# Interface substitutions in an antibody Fv against a DUF3263 protein

## Target and binding site

The target was a DUF3263 domain-containing protein from an Acidimicrobiia bacterium. Its site was largely helical, combining a tryptophan-rich stretch with a segment rich in arginine and aliphatic residues.

Target sequence: MLTSLERSLLDFERWWWWLPGPKDRDIQVAFGFGAAHYYRLMRGLLDEPAAFAYDPLTVLRLRRVRERVAGSAARKVGDLR

Starting Fv: VH: QVQLVQSGAEVKKPGSSVKVSCKASGGSINNGLISWVRQAPGQGLEWMGWIYAYYGLANYAQKFQGRVIITADESSNTAYMELNSLKSEDTAVYYCAKITGYRDDGEYRPGPLPFPIWGQGTMVTVSS VL: DIVLTQTPLSLPVSLGDQASISCRSSQSVPSFLGITFVHWYLQKPGQSPKLLIYKASNRESGVPDRFSGSGSGTDFTLKISRVEAEDLGVYFCSQMSMPLEVTFGAGTKLELK

Structure prediction before any mutation:
């Protein structure tokens, strides 16, 4: 099961998607910690089955963002799951 | 300025399918999302679903889940809506509408303006 | 599932009248960082809907200042200070609940008496 913080991270991603930013400022406002810590937590969360069960569309979007940042168009989609 | 041009009117028999196209110009379909909204004669607006072409992600209203397929072809800058198992109640004008998104860190995001850009509409008539 | 109820469904007016259209949601429309995703559209006969007001109170480019939007939570209002002939048509409110759902009110027809 997801912790309260983990649910809050996914909820933030869900809603922030619609906003102009900047994201690092809005992270600091929402959580009281910096963007580096936020992204470390998100990296650990993104592949958890419970995260996908909680918000599959947000998790799928974030996994595809990871794929586009980490690789070229030739990278297989399966590498990101 | 982005413009959306839809395919022409169609007359269909019950039980068949229709596929309506929505071609974007003046901007990429990858920038933001394309949504489909229909309006039966004399009725209000009904959201059907949307697609993020850039991510290859679609989402559908529960009423249409299993009957609608929304797709995009980046090479032709065109989105499509296919509605299957047509009934007379599906007679409507079908609109595509676009949120022009932000481009940030190499990704497209929806902007704060829901559906500032609409296609001209496609009349689909389902009659026996 | 959020349901939007518009009142009135028909609003007969004389030109120059003030008009007020209500949109009430079945549950509080979410806000995030102070932003509420409730929007207003005008559809004239034979035309596609046109965005008028976004995020409850912001006028879209080219929309005259006689249009104003307000509200939060469950209650939202569109006002027209002096109705002109070009304002006639059907007004829809809508909301966008993240991540999955756009809903519309049934519409309010602004028409001449």
């Amino acid at each position: 099961m997801l912790t309260s913080l983990e649910r809050s991270l996914l909820d933030f991603e869900r809603w922030w998607w619609w906003l102009p930013g900047p994201k690092d400022r809005d992270i600091q406002v929402a959580f009281g910690f910096g963007a580096a810590h936020y992204y470390r937590l998100m990296r650990g969360l993104l592949d958890e089955p419970a995260a996908f069960a909680y918000d599959p569309l947000t998790v799928l979007r974030l996994r595809r963002v990871r794929e586009r940042v980490a690789g070229s168009a030739a990278r297989k989609v399966g590498d990101l799951r | 300025q982005v413009q959306l041009v839809q395919s022409g009117a169609e007359v269909k028999k019950p039980g068949s399918s229709v596929k309506v196209s929505c071609k974007a110009s003046g901007g990429s379909i990858n920038n933001g999302l394309i949504s489909w909204v229909r309006q039966a004669p004399g009725q209000g607006l009904e959201w059907m679903g949307w697609i993020y072409a850039y991510y290859g992600l679609a989402n559908y209203a529960q009423k249409f889940q299993g009957r609608v397929i929304i797709t995009a072809d980046e090479s032709s800058n065109t989105a499509y809506m296919e509605l299957n198992s047509l009934k007379s109640e599906d007679t409507a004008v079908y609109y595509c509408a676009k949120i022009t998104g932000y481009r940030d860190d190499g990704e497209y995001r929806p902007g704060p303006l829901p559906f500032p850009i609409w296609g001209q509409g496609t009349m689909v008539t389902v009659s026996s | 599932d959020i349901v939007l109820t518009q009142t009135p469904l028909s609003l007969p007016v004389s030109l120059g009248d003030q008009a007020s259209i209500s949109c009430r949601s079945s549950q509080s429309v979410p806000s995030f960082l102070g932003i509420t995703f409730v929007h207003w559209y005008l559809q004239k006969p034979g035309q596609s809907p046109k965005l008028l007001i976004y995020k409850a109170s912001n006028r879209e480019s080219g929309v005259p200042d006689r249009f104003s939007g307000s509200g939060s939570g469950t209650d939202f209002t569109l006002k027209i200070s002096r109705v002109e002939a070009e304002d006639l048509g059907v007004y829809f409110c809508s909301q966008m609940s993240m991540p999955l759902e756009v809903t519309f009110g049934a519409g309010t027809k602004l028409e001449l008496k």

Antibody residues carry the prefix H: (heavy) or L: (light), and unprefixed residues belong to the target. Numbering is sequential along each chain. All structures and effects were computed, and none was measured experimentally. Each mutant was compared with the reference, the best design up to that point.

## CDR-L1 and CDR-H2 against the two target segments

Mutant 1 combined E to W at position H:107 with L to Y at position L:33. H:E107 had no persistent target contact, whereas L:L33 lay against L19 and D26. Applied to the starting Fv, the pair was predicted to be detrimental to binding. No reliable pose was obtained, so the loss could not be traced to either of the larger aromatic side chains.

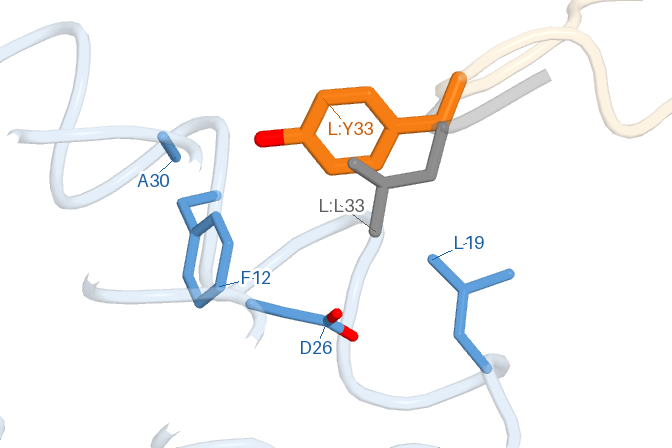
L to Y at position L:33 near F12, L19, D26 and A30, with the old side chain in gray, the new one in orange and target residues in blue. In every panel, a dashed line is a polar contact in that particular model; some don't hold up in repeat predictions, and the text doesn't count them.

Mutant 2 carried L to T at position H:57, where the CDR-H2 leucine rested on L60, R61 and R64. Introducing threonine was expected to lower binding. The complex could not be modelled with confidence, but a shorter, more polar side chain would plausibly cover L60 and the aliphatic stems of the arginines less well.

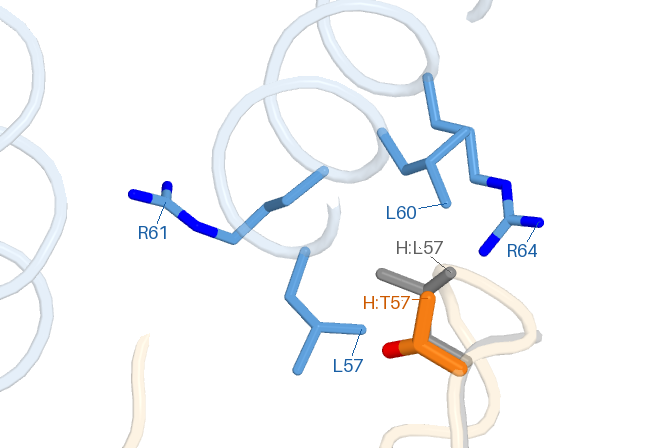
L to T at position H:57, with target L57, L60, R61 and R64.

## The CDR3 loops and the surfaces around W18 and L57

Mutant 3 combined Y to N at position H:108, M to L at position L:96 and L to Q at position L:100. H:Y108 grazed W17, L:M96 contacted W18, and L:L100 had no stable partner. Predicted affinity stood above that of the reference, and all three substitutions were carried forward. L:Q100 lay against R14 and L57 and hydrogen-bonded to T58, while L:L96 reached W15 as well as W18. H:N108 remained marginal, and H:Y102 gained contact with L19. The glutamine amide and the wider tryptophan contact were likely contributors, although neither was tested alone.

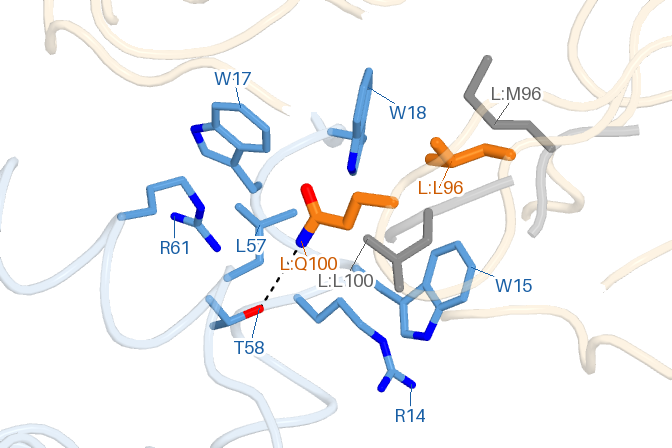
L to Q at position L:100 and M to L at position L:96, with R14, W15, W18, L57 and T58.

Mutant 4 carried N to L at position H:59, whose asparagine contacted target L57. In this background, the substitution was predicted to be detrimental to binding. No dependable pose emerged to explain the result, but a hydrophobic neighbor was evidently not enough to favor leucine here.

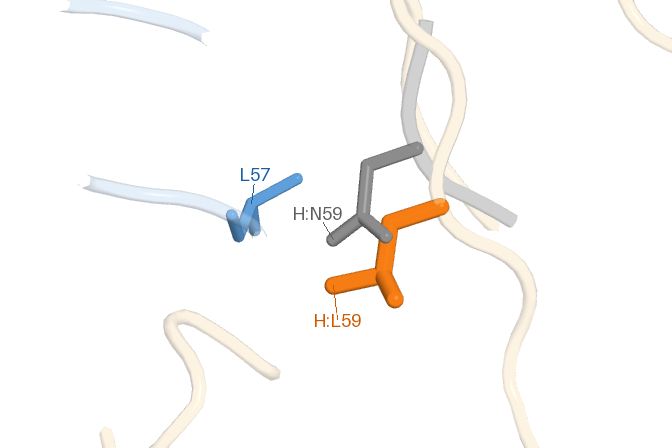
N to L at position H:59, beside target L57.

Mutant 5 paired P to G at position H:112 with I to T at position L:35. The proline made no lasting target contact, and the isoleucine touched L19. Introducing the pair was expected to raise binding, and this mutant became the reference. L:T35 still touched L19, H:G112 still lacked a steady partner, and H:L33 gained contact with W17. Glycine may have let CDR-H3 settle differently, but contacts at the substituted positions did not explain the gain.

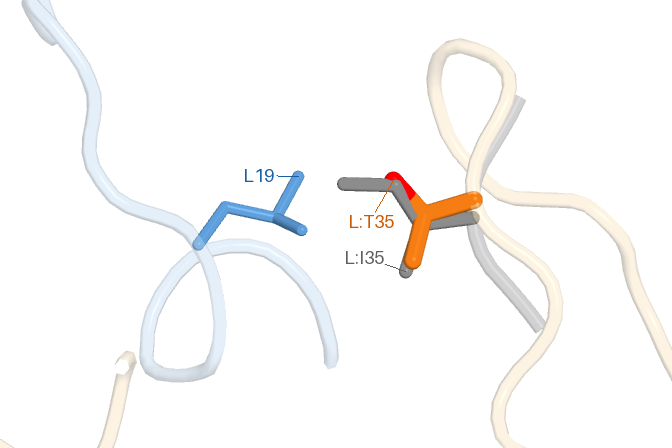
I to T at position L:35, beside L19.

Mutant 6 combined D to P at position H:104, F to Y at position L:32 and Q to T at position L:100. H:D104 brushed W16, L:F32 sat among F12, W15, W16 and L19, and L:Q100 engaged R14, L57 and T58. Computed affinity fell below that of the reference. H:P104 had no steady contact, L:Y32 lost W16, and L:T100 kept only L57. Elsewhere, L:P99 gained R14, but packing was lost between H:L33 and W17, H:Y55 and R64, and L:L96 and W15. Threonine was probably too short to reach T58, and the tyrosine hydroxyl may have suited the nonpolar cluster poorly.

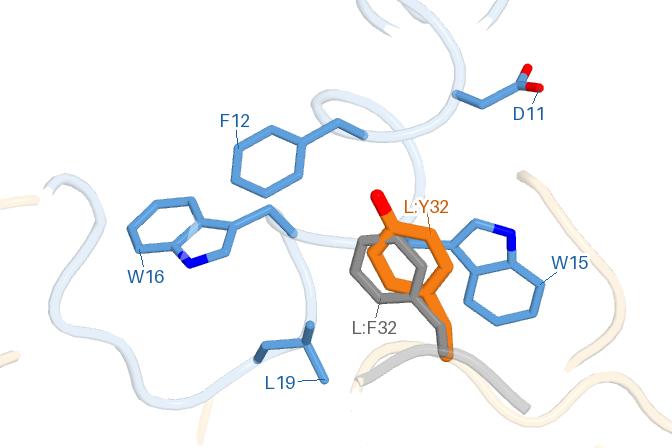
F to Y at position L:32, with D11, F12, W15, W16 and L19.

Mutant 7 combined Y to L at position H:52, I to Y at position H:99 and L to P at position L:96. H:Y52 lay on W17, H:I99 lightly touched W18, and L:L96 contacted W15 and W18. Together, the substitutions were predicted to be strongly detrimental to binding. No reliable pose was found. Removing a ring, adding one elsewhere and constraining the CDR-L3 backbone could each have disturbed the fit around the tryptophans.

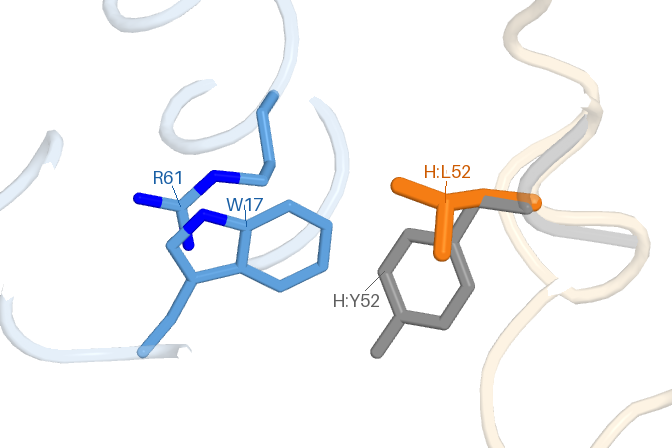
Y to L at position H:52, with W17 and R61.

Mutant 8 combined T to E at position H:100 with two reversions, N to Y at position H:108 and Q to L at position L:100. Only L:Q100 had consistent partners, namely R14, L57 and T58. Introducing the set lowered modelled binding. The two heavy-chain positions still lacked steady contacts, and H:L33 lost W17. L:L100 touched W18 and L57 but gave up R14 and the T58 hydrogen bond. This again suggested a role for the glutamine amide, without excluding indirect effects from CDR-H3.

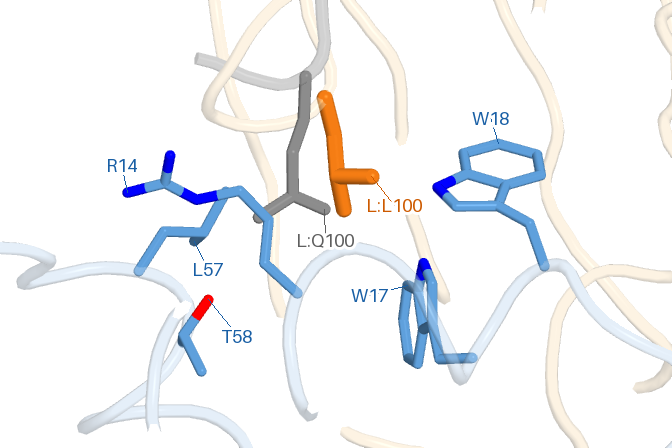
Q to L at position L:100, with R14, W17, W18, L57 and T58.

## The CDR-H2 face, CDR-H1 and the CDR-L1 cluster

Mutant 9 combined L to V at position H:57, F to Y at position L:32 and F to V at position L:37. H:L57 contacted target L57, L60, R61 and R64, while the two phenylalanines together covered F12, W15, W16, W18 and L19. Predicted affinity stood far below that of the reference. The Fv could not be placed with confidence. Both valines reduced nonpolar bulk at well-packed positions, a plausible cause that could not be separated from the effect of the tyrosine.

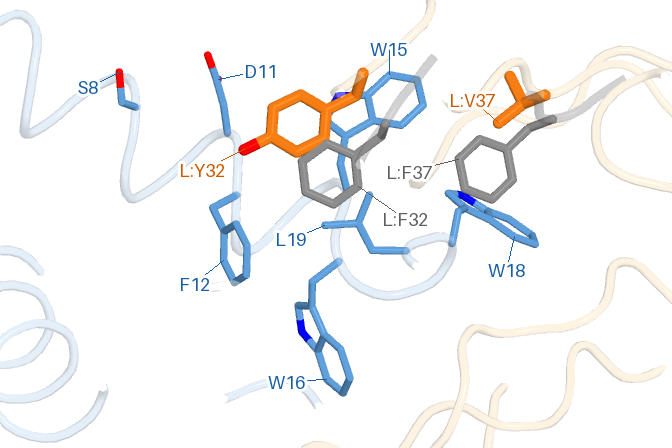
F to Y at position L:32 and F to V at position L:37, with F12, W15, W16, W18 and L19.

Mutant 10 paired G to S at position H:56 with A to R at position H:58. The glycine backbone hydrogen-bonded to R64, and the alanine skimmed target L57. The pair was predicted to be roughly neutral for binding, and the reference was retained. Both interactions persisted, and L:Q100 gained a hydrogen bond to D55, while H:L33 lost W18 and L:L96 lost W15. Serine was probably tolerated because the bond to R64 came from the main chain.

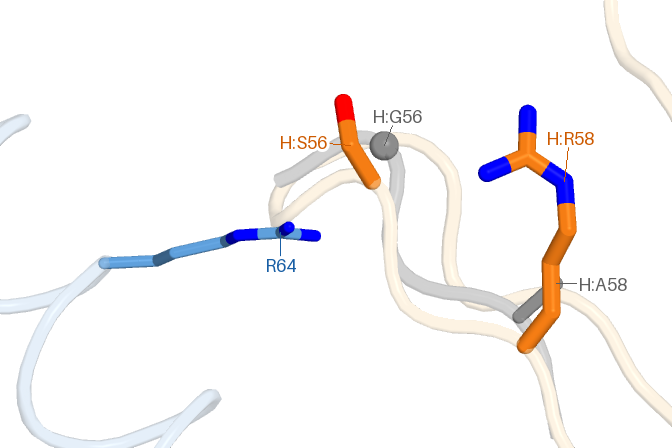
G to S at position H:56 and A to R at position H:58, with R64.

Mutant 11 carried Y to L at position H:55. The tyrosine lay against R64, V65 and R68, and its backbone hydrogen-bonded to R64. Introducing leucine was expected to raise binding, and the mutant became the reference. H:L55 kept those packing partners and added R61, although the backbone bond disappeared and L:L96 lost W15. A compact, branched side chain apparently fitted better among V65 and the arginine stems than a flat ring did.

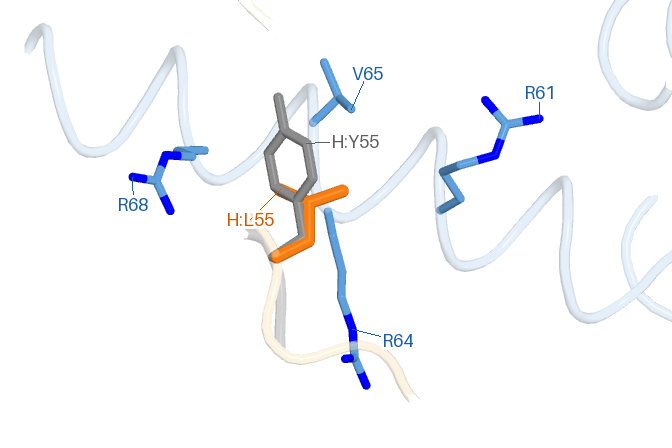
Y to L at position H:55, with R61, R64, V65 and R68.

Mutant 12 carried G to S at position H:32, a CDR-H1 site without sustained target contact. Modelled affinity stood below that of the reference. Serine formed no steady contact either, so the interface offered no explanation. The loop may have depended on a backbone conformation more accessible to glycine.

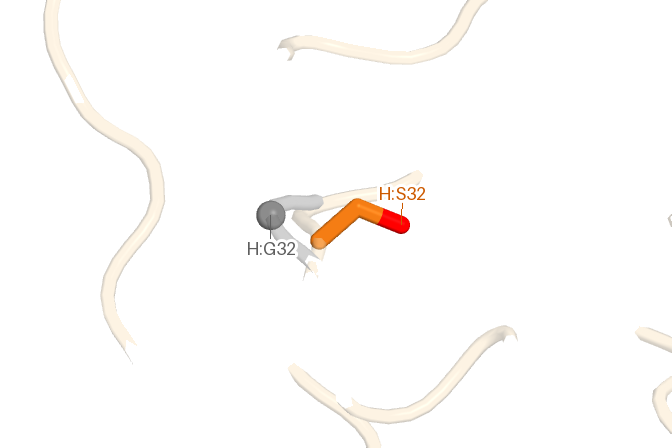
G to S at position H:32, with no target residue close enough to be drawn.

Mutant 13 paired L to Y at position H:55 with G to Y at position H:106. The leucine contacted R61, R64, V65 and R68, and the glycine had no regular partner. Applied together, the substitutions were predicted to be strongly detrimental to binding. The pose shifted, and H:Y55 regained the R64 backbone bond but exchanged R61 and R68 for R81, while H:Y106 found no stable contact. H:T100 and H:G112 formed backbone hydrogen bonds with W17, and L:L33 reached A30. However, H:L33 lost W18, H:W50 lost W17, and H:R109 lost its bond to the L19 backbone. The reversion probably contributed, and the bulk added to CDR-H3 may have compounded it.

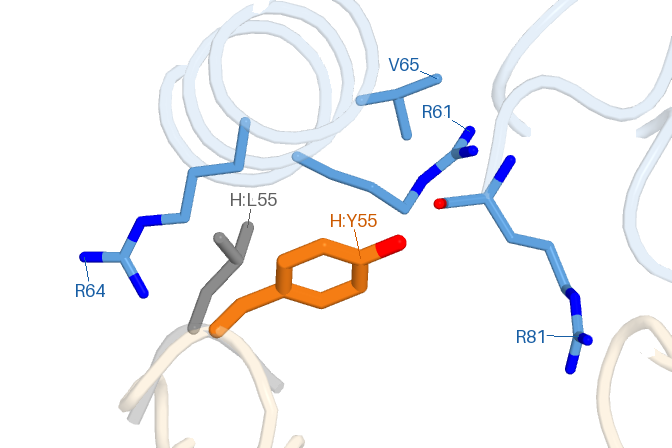
L to Y at position H:55, with R61, R64, V65 and R81, and the previous Fv superimposed on the mutant pose.

Mutant 14 carried L to S at position L:33, where leucine met L19 and D26. Introducing serine lowered predicted binding. L:S33 only grazed L19, and H:I99 lost its packing against W18. Serine was probably too small and polar to cover this patch.

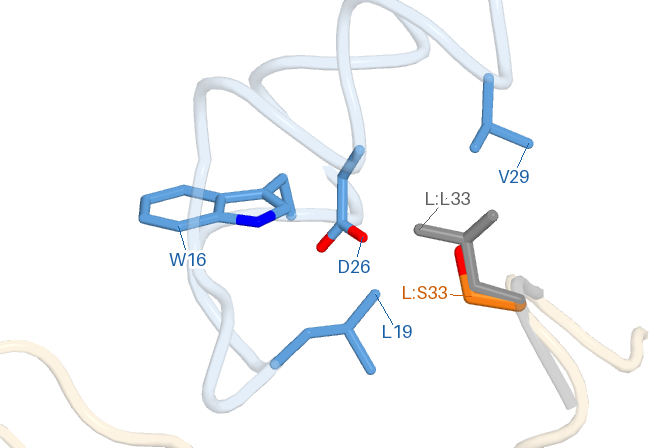
L to S at position L:33, with W16, L19, D26 and V29.

Mutant 15 carried L to F at position H:55, replacing the leucine that lay among R61, R64, V65 and R68. Computed affinity stood far below that of the reference. H:F55 made the R64 backbone bond but lost R68, and the pose moved. H:Y102 gained W16 and W17, and H:G111 formed a main-chain hydrogen bond with L19, whereas H:L33 lost W18, H:W50 lost W17 and H:L57 lost target L57. Because phenylalanine and tyrosine both fared worse than leucine, the likely liability was the ring itself and not the hydroxyl.

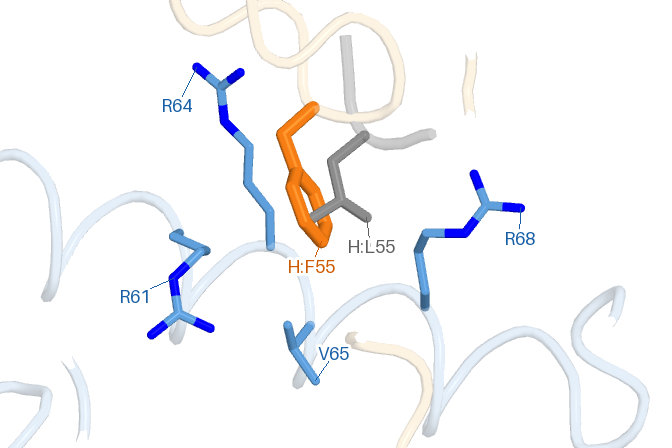
L to F at position H:55, with R61, R64, V65 and R68.

## The complete interface

Mutant 11 was the best design overall, with predicted binding far better than that of the starting Fv and an interface modelled with moderate confidence. Its heavy chain carried Y to L at position H:55, Y to N at position H:108 and P to G at position H:112. Its light chain carried I to T at position L:35, M to L at position L:96 and L to Q at position L:100.

Final Fv: VH: QVQLVQSGAEVKKPGSSVKVSCKASGGSINNGLISWVRQAPGQGLEWMGWIYAYLGLANYAQKFQGRVIITADESSNTAYMELNSLKSEDTAVYYCAKITGYRDDGENRPGGLPFPIWGQGTMVTVSS VL: DIVLTQTPLSLPVSLGDQASISCRSSQSVPSFLGTTFVHWYLQKPGQSPKLLIYKASNRESGVPDRFSGSGSGTDFTLKISRVEAEDLGVYFCSQLSMPQEVTFGAGTKLELK

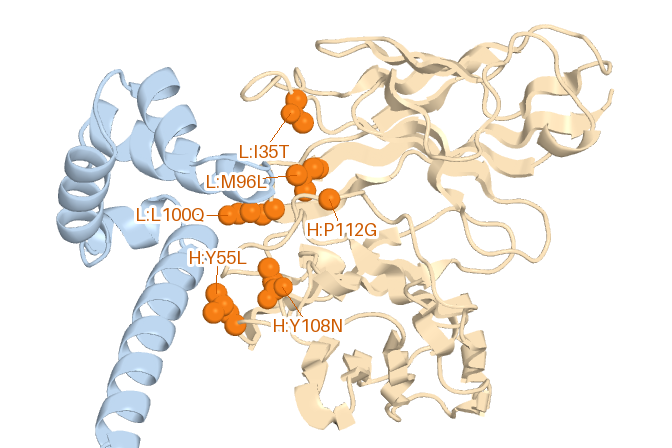
The final complex, with the target in pale blue, the Fv in pale orange and side chains that differ from the start as orange spheres.

The predictions favored broad nonpolar coverage of the stretch from F12 to L19. This came from aromatics at L:32, L:37, H:50 and H:52 and leucines at H:33, L:33 and L:96, with H:R109 hydrogen-bonding to the target backbone. On the arginine-rich helix, they favored leucine at H:55 and H:57, alongside backbone hydrogen bonds from H:Y54 to R68 and from H:G56 to R64. Near R14, L57 and T58, they favored designs with a long, polar glutamine at L:100, although that position was only ever varied in combination.

Single substitutions argued against an aromatic ring at H:55, small polar residues at H:57 or L:33, leucine in place of H:N59 and serine in place of H:G32. Less directly, the combined substitutions argued against trading the rings at H:52 and L:37, which lay against the target tryptophans, for smaller aliphatic side chains.